The starting design is a 70-residue minibinder against a DUF4398 domain-containing protein from unclassified Deltaproteobacteria. All structures and binding changes described here come from a computer model's assessment of predicted interfaces, and none has been measured.

Target sequence: MSVEGHRPFHVYWGGALLVVLLLSCTTQRETARGPAGPSTPEEQVAAVKEAVEKAIVAETWPRAEAGLDALRLIEPDVDAHQTRLRWVKRRRAVAEVFQEVEGLLESGAWLAARTRLETLKDRELDPEDEVERERLLLRVEEVKAPEW

Starting design: MKEIIKKFIERSPDGESFYEDFKELYKEANMSKDELILFIYLVVVELDKGVEDPEEIAEKVAEKLEEARR

Here is the predicted structure of the unmutated complex.
């Protein structure tokens, strides 16, 4: 509420701002759908799908898995949900191995850590998981033979 | 309703039966499909807020489901 709010010619410039705001609203961005949440079943399903995508990007695999299981129940005719679920389950299982290995390495149990990492040799790993497996194998060698 | 939701959430750590636990809840609660969708959405909302305690999630979701049924 500034003094400019009383000037008629600001209404004219306000029209130009309205056009920009309408274009912004049509593209739907950070201000769309605040905390009020979706009201229809269709909007609720879309929100669940978005949450799954966010979980995958953030690599929160248990959340992604739960969301995909829910989508299989809601949309049983969409085969893609099962395919994505299998992939998420593989990523989750690998992440759990890495977590276990990190704990073993922190406790100095390098042989158990190496053995656990070797169980992944028979799996098809995503590129990011291959890099992490190699990184952890290097840490095994560091823990095994610390600086003399 | 709250007991059913809590029981379901506490079983989720097994992982392998998560899909079957959803189906079991659907049958035991005599839910419509729209109610099931709402339930799943509400669980997702609580998880997105950072709530990790299954009992707390169940309490909050049950409250909102009961409100929606009124």
């Amino acid at each position: 509420m500034s003094v400019e709010g009383h000037r008629p010619f600001h209404v004219y410039w306000g029209g130009a701002l309205l056009v920009v705001l309408l274009l912004s609203c049509t593209t739907q961005r950070e201000t769309a759908r605040g905390p009020a949440g979706p009201s229809t079943p269709e909007e609720q399903v879309a929100a669940v799908k978005e949450a799954v995508e966010k979980a995958i990007v953030a690599e929160t695999w248990p959340r992604a898995e739960a969301g995909l299981d829910a989508l299989r129940l809601i949309e049983p005719d969409v085969d893609a949900h099962q395919t994505r679920l299998r992939w998420v389950k593989r990523r989750r299982a690998v992440a759990e191995v890495f977590q276990e290995v990190e704990g073993l390495l922190e406790s100095g149990a390098w042989l158990a850590a190496r053995t656990r990492l070797e169980t992944l040799k028979d799996r098809e790993l995503d590129p990011e998981d291959e890099v992490e497996r190699e990184r952890l194998l290097l840490r095994v060698e560091e823990v095994k033979a610390p600086e003399w | 309703m709250k007991e059913i939701i809590k029981k379901f959430i506490e079983r989720s750590p097994d992982g392998e039966s998560f899909y079957e636990d959803f189906k079991e809840l659907y049958k035991e609660a005599n839910m419509s499909k729209d109610e099931l969708i709402l339930f799943i959405y509400l669980v997702v909302v609580e998880l997105d807020k950072g709530v990790e305690d299954p009992e707390e999630i169940a309490e909050k979701v049950a409250e909102k489901l009961e409100e929606a049924r009124r």

The binder sits on a mostly helical face of the target. Its loop residue Phe18 and helix 2 residues Tyr19, Phe22 and Lys23 cover the target's Ala66, Asp69, Ala70, Arg72 and Leu73. Helix 3 lays Leu36, Ile37, Ile40 and Tyr41 across a largely nonpolar surface that includes target Pro41, Val45, Val48, Leu73 and Ile74. Near the ends of that helix, Lys33 hydrogen-bonds to the backbone of target Ile74, and the Leu47 backbone to target Arg63.

Every mutation is in the binder. Each design is compared with the parent, the best design up to that point.

## Design 1

Leu36→Asn/Ile40→Ser/Tyr41→Thr alters helix 3. Leu36 rests on target Leu73, Ile40 on target Val48, Ala70 and Ile74, and Tyr41 on target Pro38, Gln44 and Ala47. The combination is computed to be unfavorable, with no reliable placement of the binder. Small polar side chains probably cover this nonpolar surface poorly.

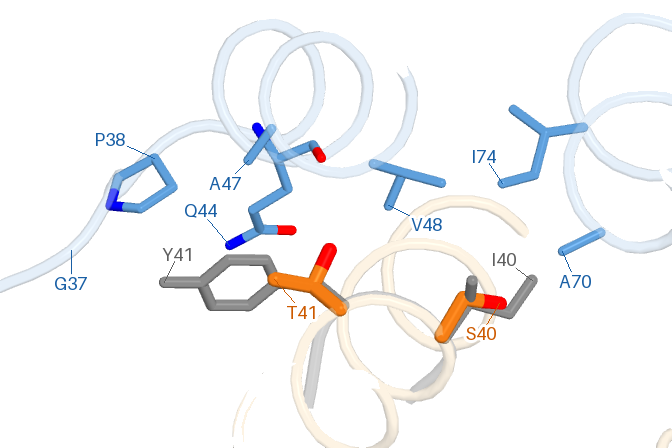
Ile40→Ser/Tyr41→Thr overlaid on the parent's pose near target Gln44, Val48 and Ile74, with old side chains gray, new ones orange and target residues blue. Each close-up shows one of several predicted models, with close polar atoms joined by dashes; a bond that most other predictions lack is treated as absent in the text.

## Design 2

In Leu47→Trp/Asp48→Thr/Glu52→Asp, Leu47 starts with its backbone bond to target Arg63, Asp48 grazes that arginine, and Glu52 has no lasting contact. The computed effect is neutral, so the parent stays. In a shifted pose, Trp47 keeps the bond and lies against target Arg63 and Ala66, Asp52 forms a salt bridge with target Arg63, and Thr48 has no stable partner. The added contacts bring no net gain.

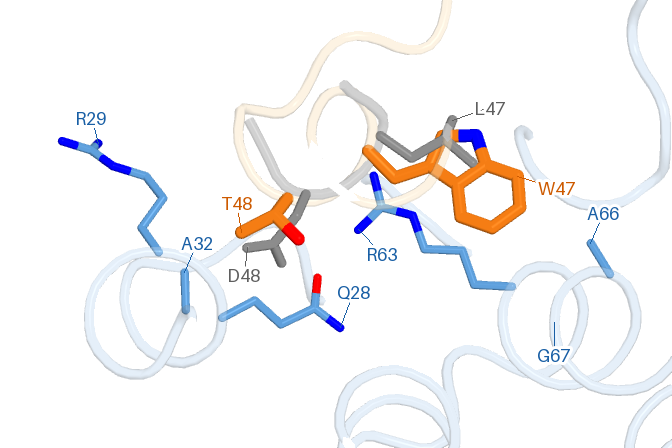
Leu47→Trp/Asp48→Thr near target Arg63 and Ala66.

## Design 3

Asp34→Leu/Leu36→Met/Asp48→Thr replaces residues that touch target Pro41, Leu73 and, lightly, Arg63, respectively. It is computed to be strongly unfavorable, and the model finds no dependable pose. Thr48 was tolerated in design 2, so suspicion falls on positions 34 and 36, which this design cannot separate.

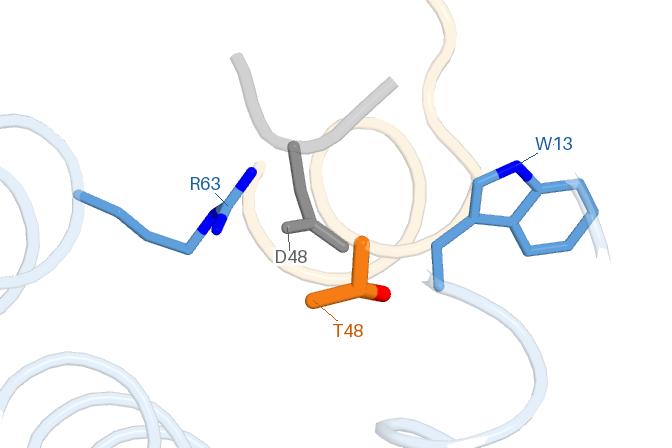
Asp48→Thr with target Trp13 and Arg63.

## Design 4

Tyr19 lies across target Asp69, Arg72 and Leu73, Phe22 meets target Asp69, Ala70 and Leu73, and Val44 brushes target Val48 and Ala51. Tyr19→Asp/Phe22→Leu/Val44→Ile is computed to be highly unfavorable, leaving the binder's position uncertain. One plausible cause is that Asp19 would put a negative charge beside target Asp69.

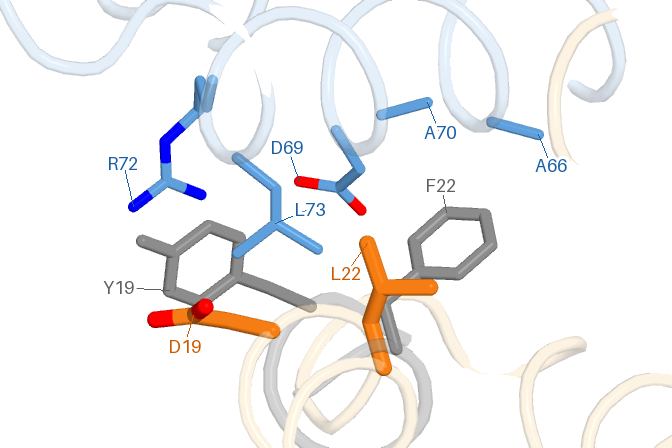
Tyr19→Asp/Phe22→Leu overlaid on the parent's pose near target Asp69, Arg72 and Leu73.

## Design 5

Lys23→Glu/Leu36→Ala/Leu38→Ala changes two residues that press on target Leu73, along with Leu38, which only skims target Gln44. The result is computed to be very unfavorable, with no convincing complex. Shortening residue 36 while reversing the charge at 23 may leave target Leu73 poorly covered.

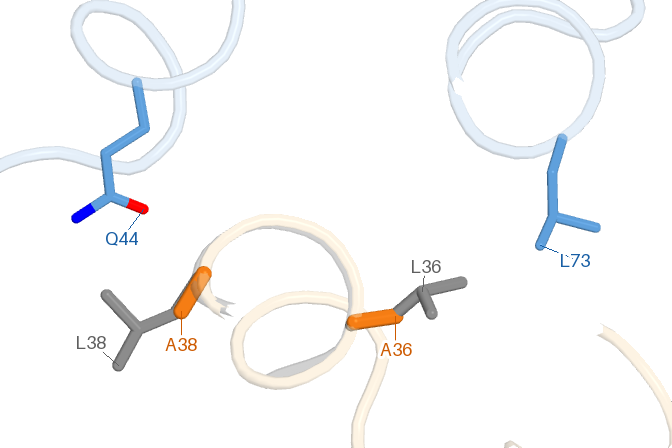
Leu36→Ala/Leu38→Ala overlaid on the parent's pose near target Leu73 and Gln44.

## Design 6

Phe18→Val/Tyr19→Ala/Glu28→Gln removes the Phe18 ring from target Ala66 and Asp69, and the Tyr19 ring from target Asp69, Arg72 and Leu73. Glu28 is outside the interface. The change is computed to make little difference, and the parent is retained. The binder takes a different pose, in which Ala19 just reaches target Asp69 and neither Val18 nor Gln28 holds a contact. The tie therefore says little about whether the original pose needs these rings.

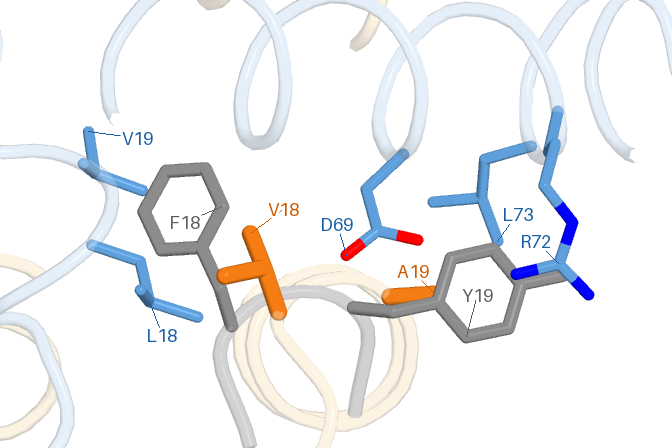
Phe18→Val/Tyr19→Ala with target Leu18, Val19, Asp69, Arg72 and Leu73.

## Design 7

Leu38→Lys/Ile40→Ala/Leu47→Trp returns to helix 3, where Leu38 skims target Gln44, Ile40 meets target Val48, Ala70 and Ile74, and Leu47 bonds to target Arg63. This set is computed to be favorable and becomes the parent.

The pose shifts. Ala40 retains only target Val48, Trp47 rests against target Arg63, and Lys38 still grazes target Gln44. Leu36 now reaches target Ile74 and Val44 settles on target Val48 and Ala51, while Asp34 loosens from target Pro41. A smaller, still nonpolar residue 40 may let the helix seat better, although no mutation is isolated.

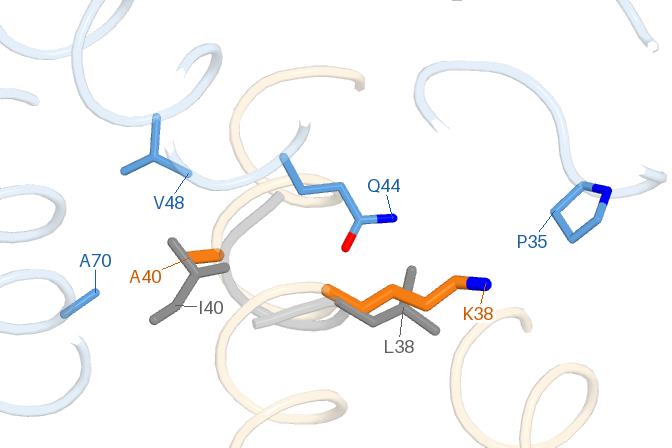
Leu38→Lys/Ile40→Ala near target Gln44, Val48 and Ala70.

## Design 8

Phe18→Tyr/Ile37→His/Tyr41→Asn affects a broad area. Phe18 now touches target Asp69, Ile37 sits among target Pro41, Gln44, Val45 and Ile74, and Tyr41 covers target Pro38, Gln44 and Ala47. The design is computed to be strongly unfavorable and has no well-defined pose. Histidine is probably too polar for the site around residue 37, and asparagine cannot match a tyrosine's area.

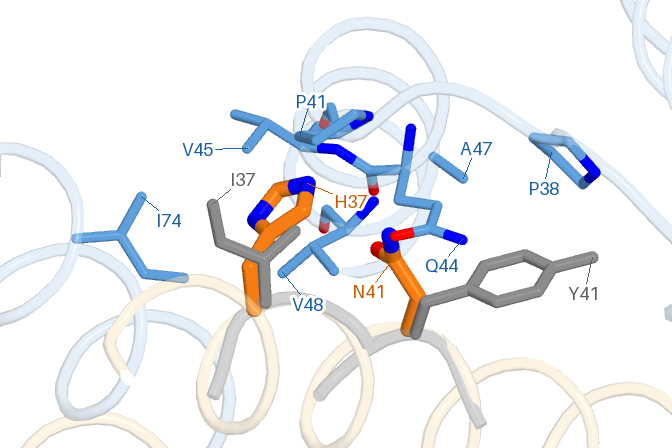
Ile37→His/Tyr41→Asn overlaid on the parent's pose near target Pro41, Gln44, Val45 and Ile74.

## Design 9

Phe18→Tyr/Asp34→Lys/Tyr41→Val changes the same two aromatic residues, plus Asp34, which lightly touches target Pro41. It too is computed to be highly unfavorable, with no trustworthy placement. Valine may be too short to span the surface under Tyr41, but Tyr18 is shared with design 8 and could contribute to both losses.

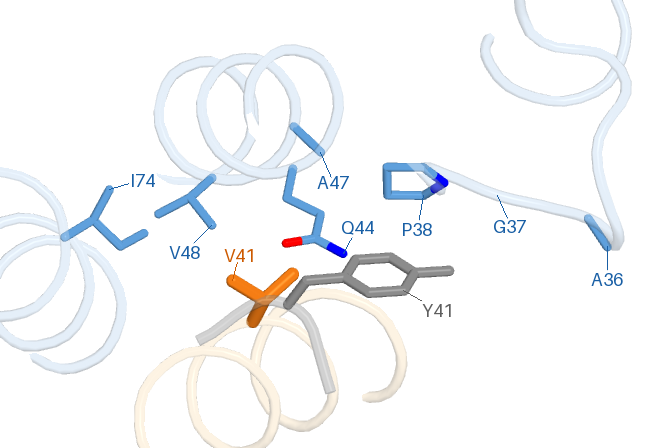
Tyr41→Val near target Pro38, Gln44 and Ala47.

## Design 10

In the parent, Asp14 lies near the like-charged target Glu96, Phe22 contacts target Ala70 and Leu73, and Leu36 contacts target Leu73 and Ile74. Asp14→Ala/Phe22→Leu/Leu36→Phe is computed to be favorable, and all three mutations carry forward.

Ala14 lightly touches target Arg92. Leu22 and Phe36 keep their predecessors' contacts and add target Asp69 and Ala70, respectively, while Asp34 returns to target Pro41. Relief of charge repulsion and a better distribution of bulk around target Leu73 are both plausible reasons. Leu22 also appeared in design 4, which suggests that its companions caused that loss.

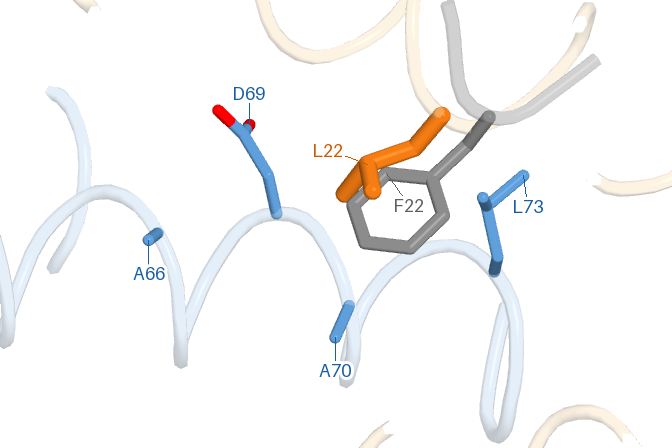
Phe22→Leu near target Asp69, Ala70 and Leu73.

## Design 11

Phe36→Tyr/Trp47→Phe/Gly50→Leu modifies the ring on target Ala70, Leu73 and Ile74, the ring on target Arg63, and a loop glycine away from the target. The outcome is computed to be unfavorable. Tyr36 loses target Ala70, and neither Phe47 nor Leu50 keeps a stable contact. As the pose shifts, Val44 leaves target Val48 and Ala51 for Arg63 and Gly67. The added hydroxyl may suit the nonpolar patch poorly, and the smaller ring at 47 may hold the helix end less well.

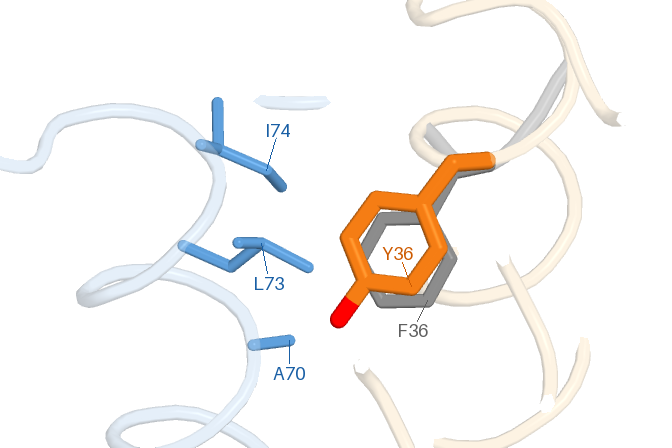
Phe36→Tyr with target Ala70, Leu73 and Ile74.

## Design 12

Ser12→Ala/Pro13→Gln sits in helix 1, where Ser12 has no regular partner and the Pro13 backbone hydrogen-bonds to target Arg92. The pair is computed to be favorable, giving a new parent. Ala12 brushes target Pro62 and Ala66, Gln13 brushes target Pro62, and the backbone bond to target Arg92 now comes from Gly15. These light contacts hardly explain the gain, though removing proline may let the backbone rearrange.

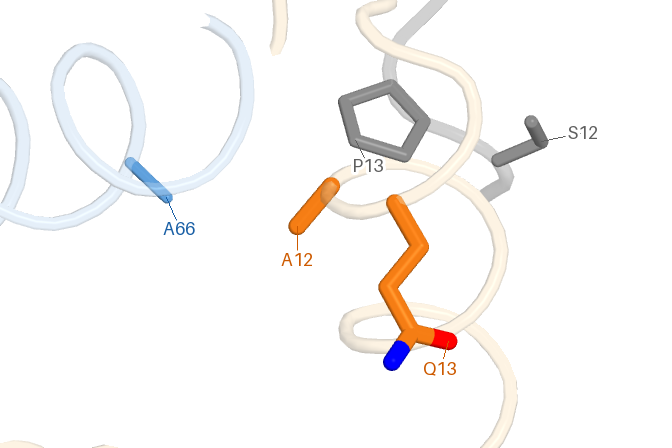
Ser12→Ala/Pro13→Gln near target Ala66.

## Design 13

Leu22→Val/Tyr41→Arg/Val44→Ile changes Leu22 on target Asp69, Ala70 and Leu73, Tyr41 on target Pro38, Gln44 and Ala47, and Val44 on target Val48 and Ala51. It is computed to be very unfavorable, and no credible pose emerges. Valine may fall short at 22, arginine replaces a rigid ring with a flexible charge, and Ile44, also present in design 4, may crowd its site.

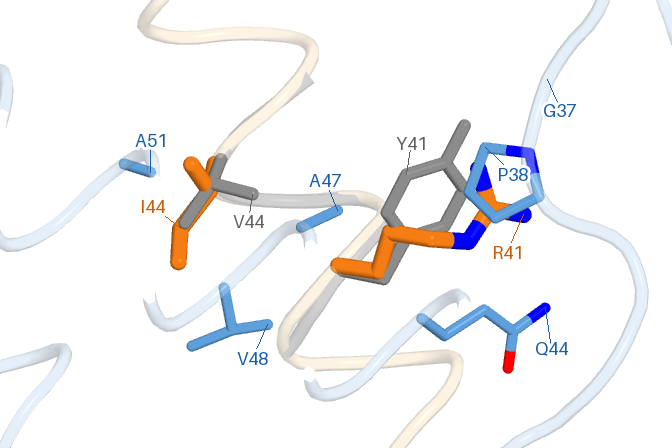
Tyr41→Arg/Val44→Ile overlaid on the parent's pose near target Gln44, Ala47, Val48 and Ala51.

## Design 14

Glu16→Phe/Tyr19→Trp/Tyr41→Ile replaces a noncontacting loop residue and both interface tyrosines, Tyr19 on target Asp69, Arg72 and Leu73 and Tyr41 on target Pro38, Gln44 and Ala47. The effect is computed to be strongly unfavorable.

In a different pose, Trp19 keeps the same partners and adds a backbone bond to target Asp69, while Phe16 remains unengaged. Ile41 retains target Gln44 but trades Pro38 and Ala47 for Val48 and Ile74. Losing the ring at 41 is a likely cause, consistent with the other replacements there.

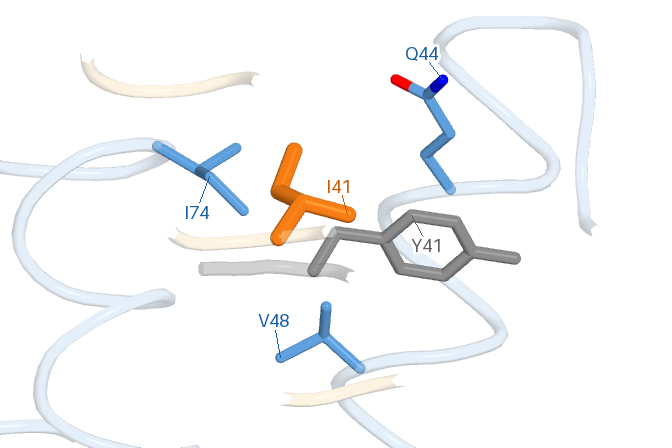
Tyr41→Ile with target Gln44, Val48 and Ile74.

## Design 15

Val51→Leu/Glu52→Arg involves two loop residues that each graze target Arg63. This pair is computed to be unfavorable. Leu51 loses its contact, Arg52 brings a positive charge close to target Arg63, and Leu22 slips off target Ala70. Repulsion between the arginines is the simplest explanation.

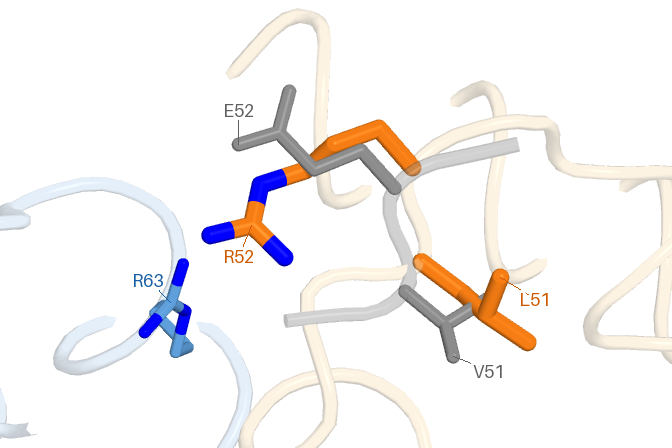
Val51→Leu/Glu52→Arg beside target Arg63.

## Design 16

Phe18 now rests on target Ala66, Leu22 spans target Asp69, Ala70 and Leu73, and Asp48 has no persistent contact. Phe18→Ser/Leu22→Arg/Asp48→Asn is computed to be unfavorable. The pose shifts, Ser18 disengages and Asn48 just reaches target Lys54. Arg22 meets target Ala66 and forms a salt bridge with target Asp69, but gives up target Ala70 and Leu73. The ion pair apparently fails to repay the lost nonpolar contact.

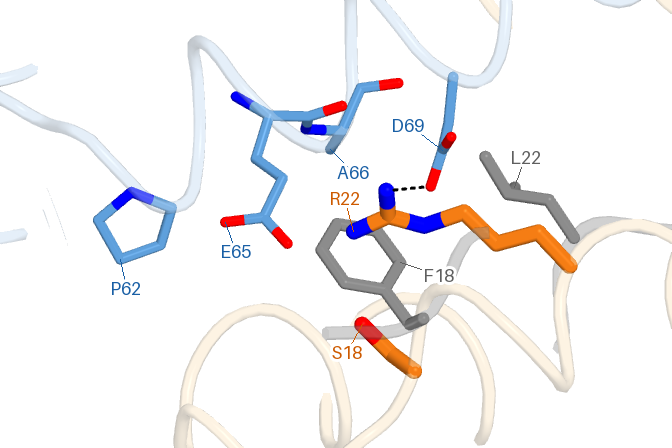
Phe18→Ser/Leu22→Arg near target Ala66 and Asp69.

## Design 17

Ala12→Trp/Ala14→Leu/Leu22→Ser enlarges two alanines, one brushing target Pro62 and Ala66 and the other target Arg92, and shortens the leucine on target Asp69, Ala70 and Leu73. The exchange is computed to be unfavorable. Trp12 lies against target Ala66 and Ala70, Leu14 still only grazes target Arg92, and Ser22 keeps just a faint contact with target Leu73. Bulk at the edge probably cannot replace nonpolar packing at the center.

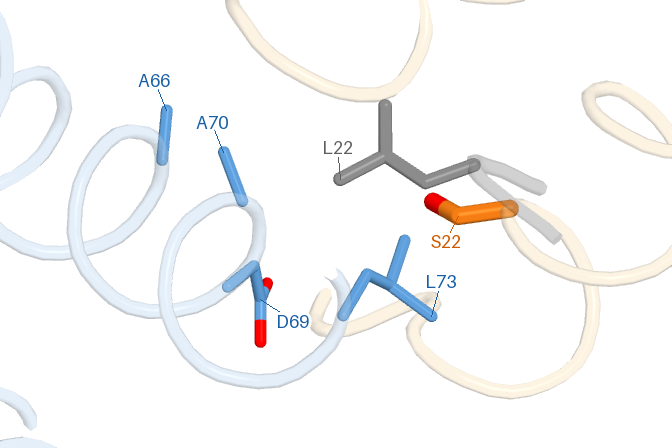
Leu22→Ser near target Asp69, Ala70 and Leu73.

## Design 18

Phe18→Val/Tyr26→Lys changes the ring on target Ala66 and a helix 2 residue outside the interface. It is computed to be favorable, and both mutations are kept.

Val18 contacts target Ala66 and Asp69, and the backbones of Val18 and Tyr19 both hydrogen-bond to target Asp69. Phe36 loses target Ala70 and Trp47 loses target Ala66, while Lys26 stays clear of the target. The smaller side chain may let the loop approach more closely. Val18 made no lasting contact in design 6, where Tyr19 was also replaced, so any benefit seems to depend on context.

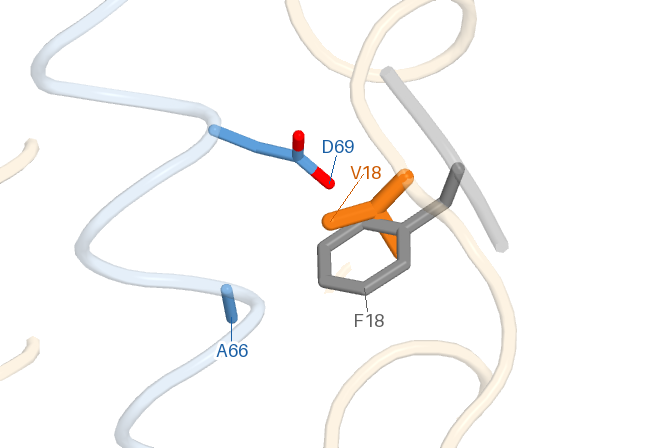
Phe18→Val with target Ala66 and Asp69.

## The resulting interface

Design 18 is the best overall. It is computed to be far more favorable than the start, and its interface is predicted with confidence. It carries Ser12→Ala/Pro13→Gln/Asp14→Ala/Phe18→Val/Phe22→Leu/Tyr26→Lys/Leu36→Phe/Leu38→Lys/Ile40→Ala/Leu47→Trp.

Final design: MKEIIKKFIERAQAGESVYEDLKELKKEANMSKDEFIKFAYLVVVEWDKGVEDPEEIAEKVAEKLEEARR

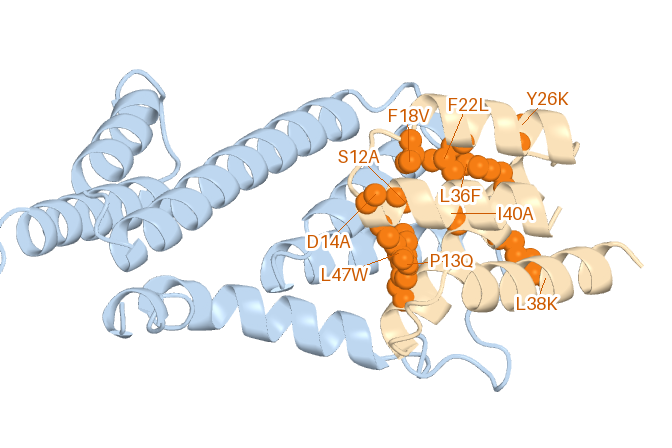
The whole final complex, with the target pale blue, the binder pale orange and side chains that differ from the start as orange spheres.

Because mutations always came in groups, preferences at single positions are inferences. The predictions favor nonpolar cover over target Ala70, Leu73 and Ile74, supplied by binder Leu22, Phe36 and Ile37, with Tyr19, Lys23 and Lys33 around them. They also favor the Tyr41 ring over target Pro38, Gln44 and Ala47, since every design replacing it fared worse. Small nonpolar residues, Ala40 and Val44, suit the surface near target Val48.

At the margins, the predictions favor Trp47 against target Arg63, and a compact Val18 in a stretch whose backbone hydrogen-bonds to target Asp69 and Arg92. They weigh against polar or charged replacements at binder positions 22, 36 and 37, acidic side chains near target Asp69 or Glu96, and a positive charge beside target Arg63. An extra salt bridge is not expected to help if it costs the nonpolar center of the interface.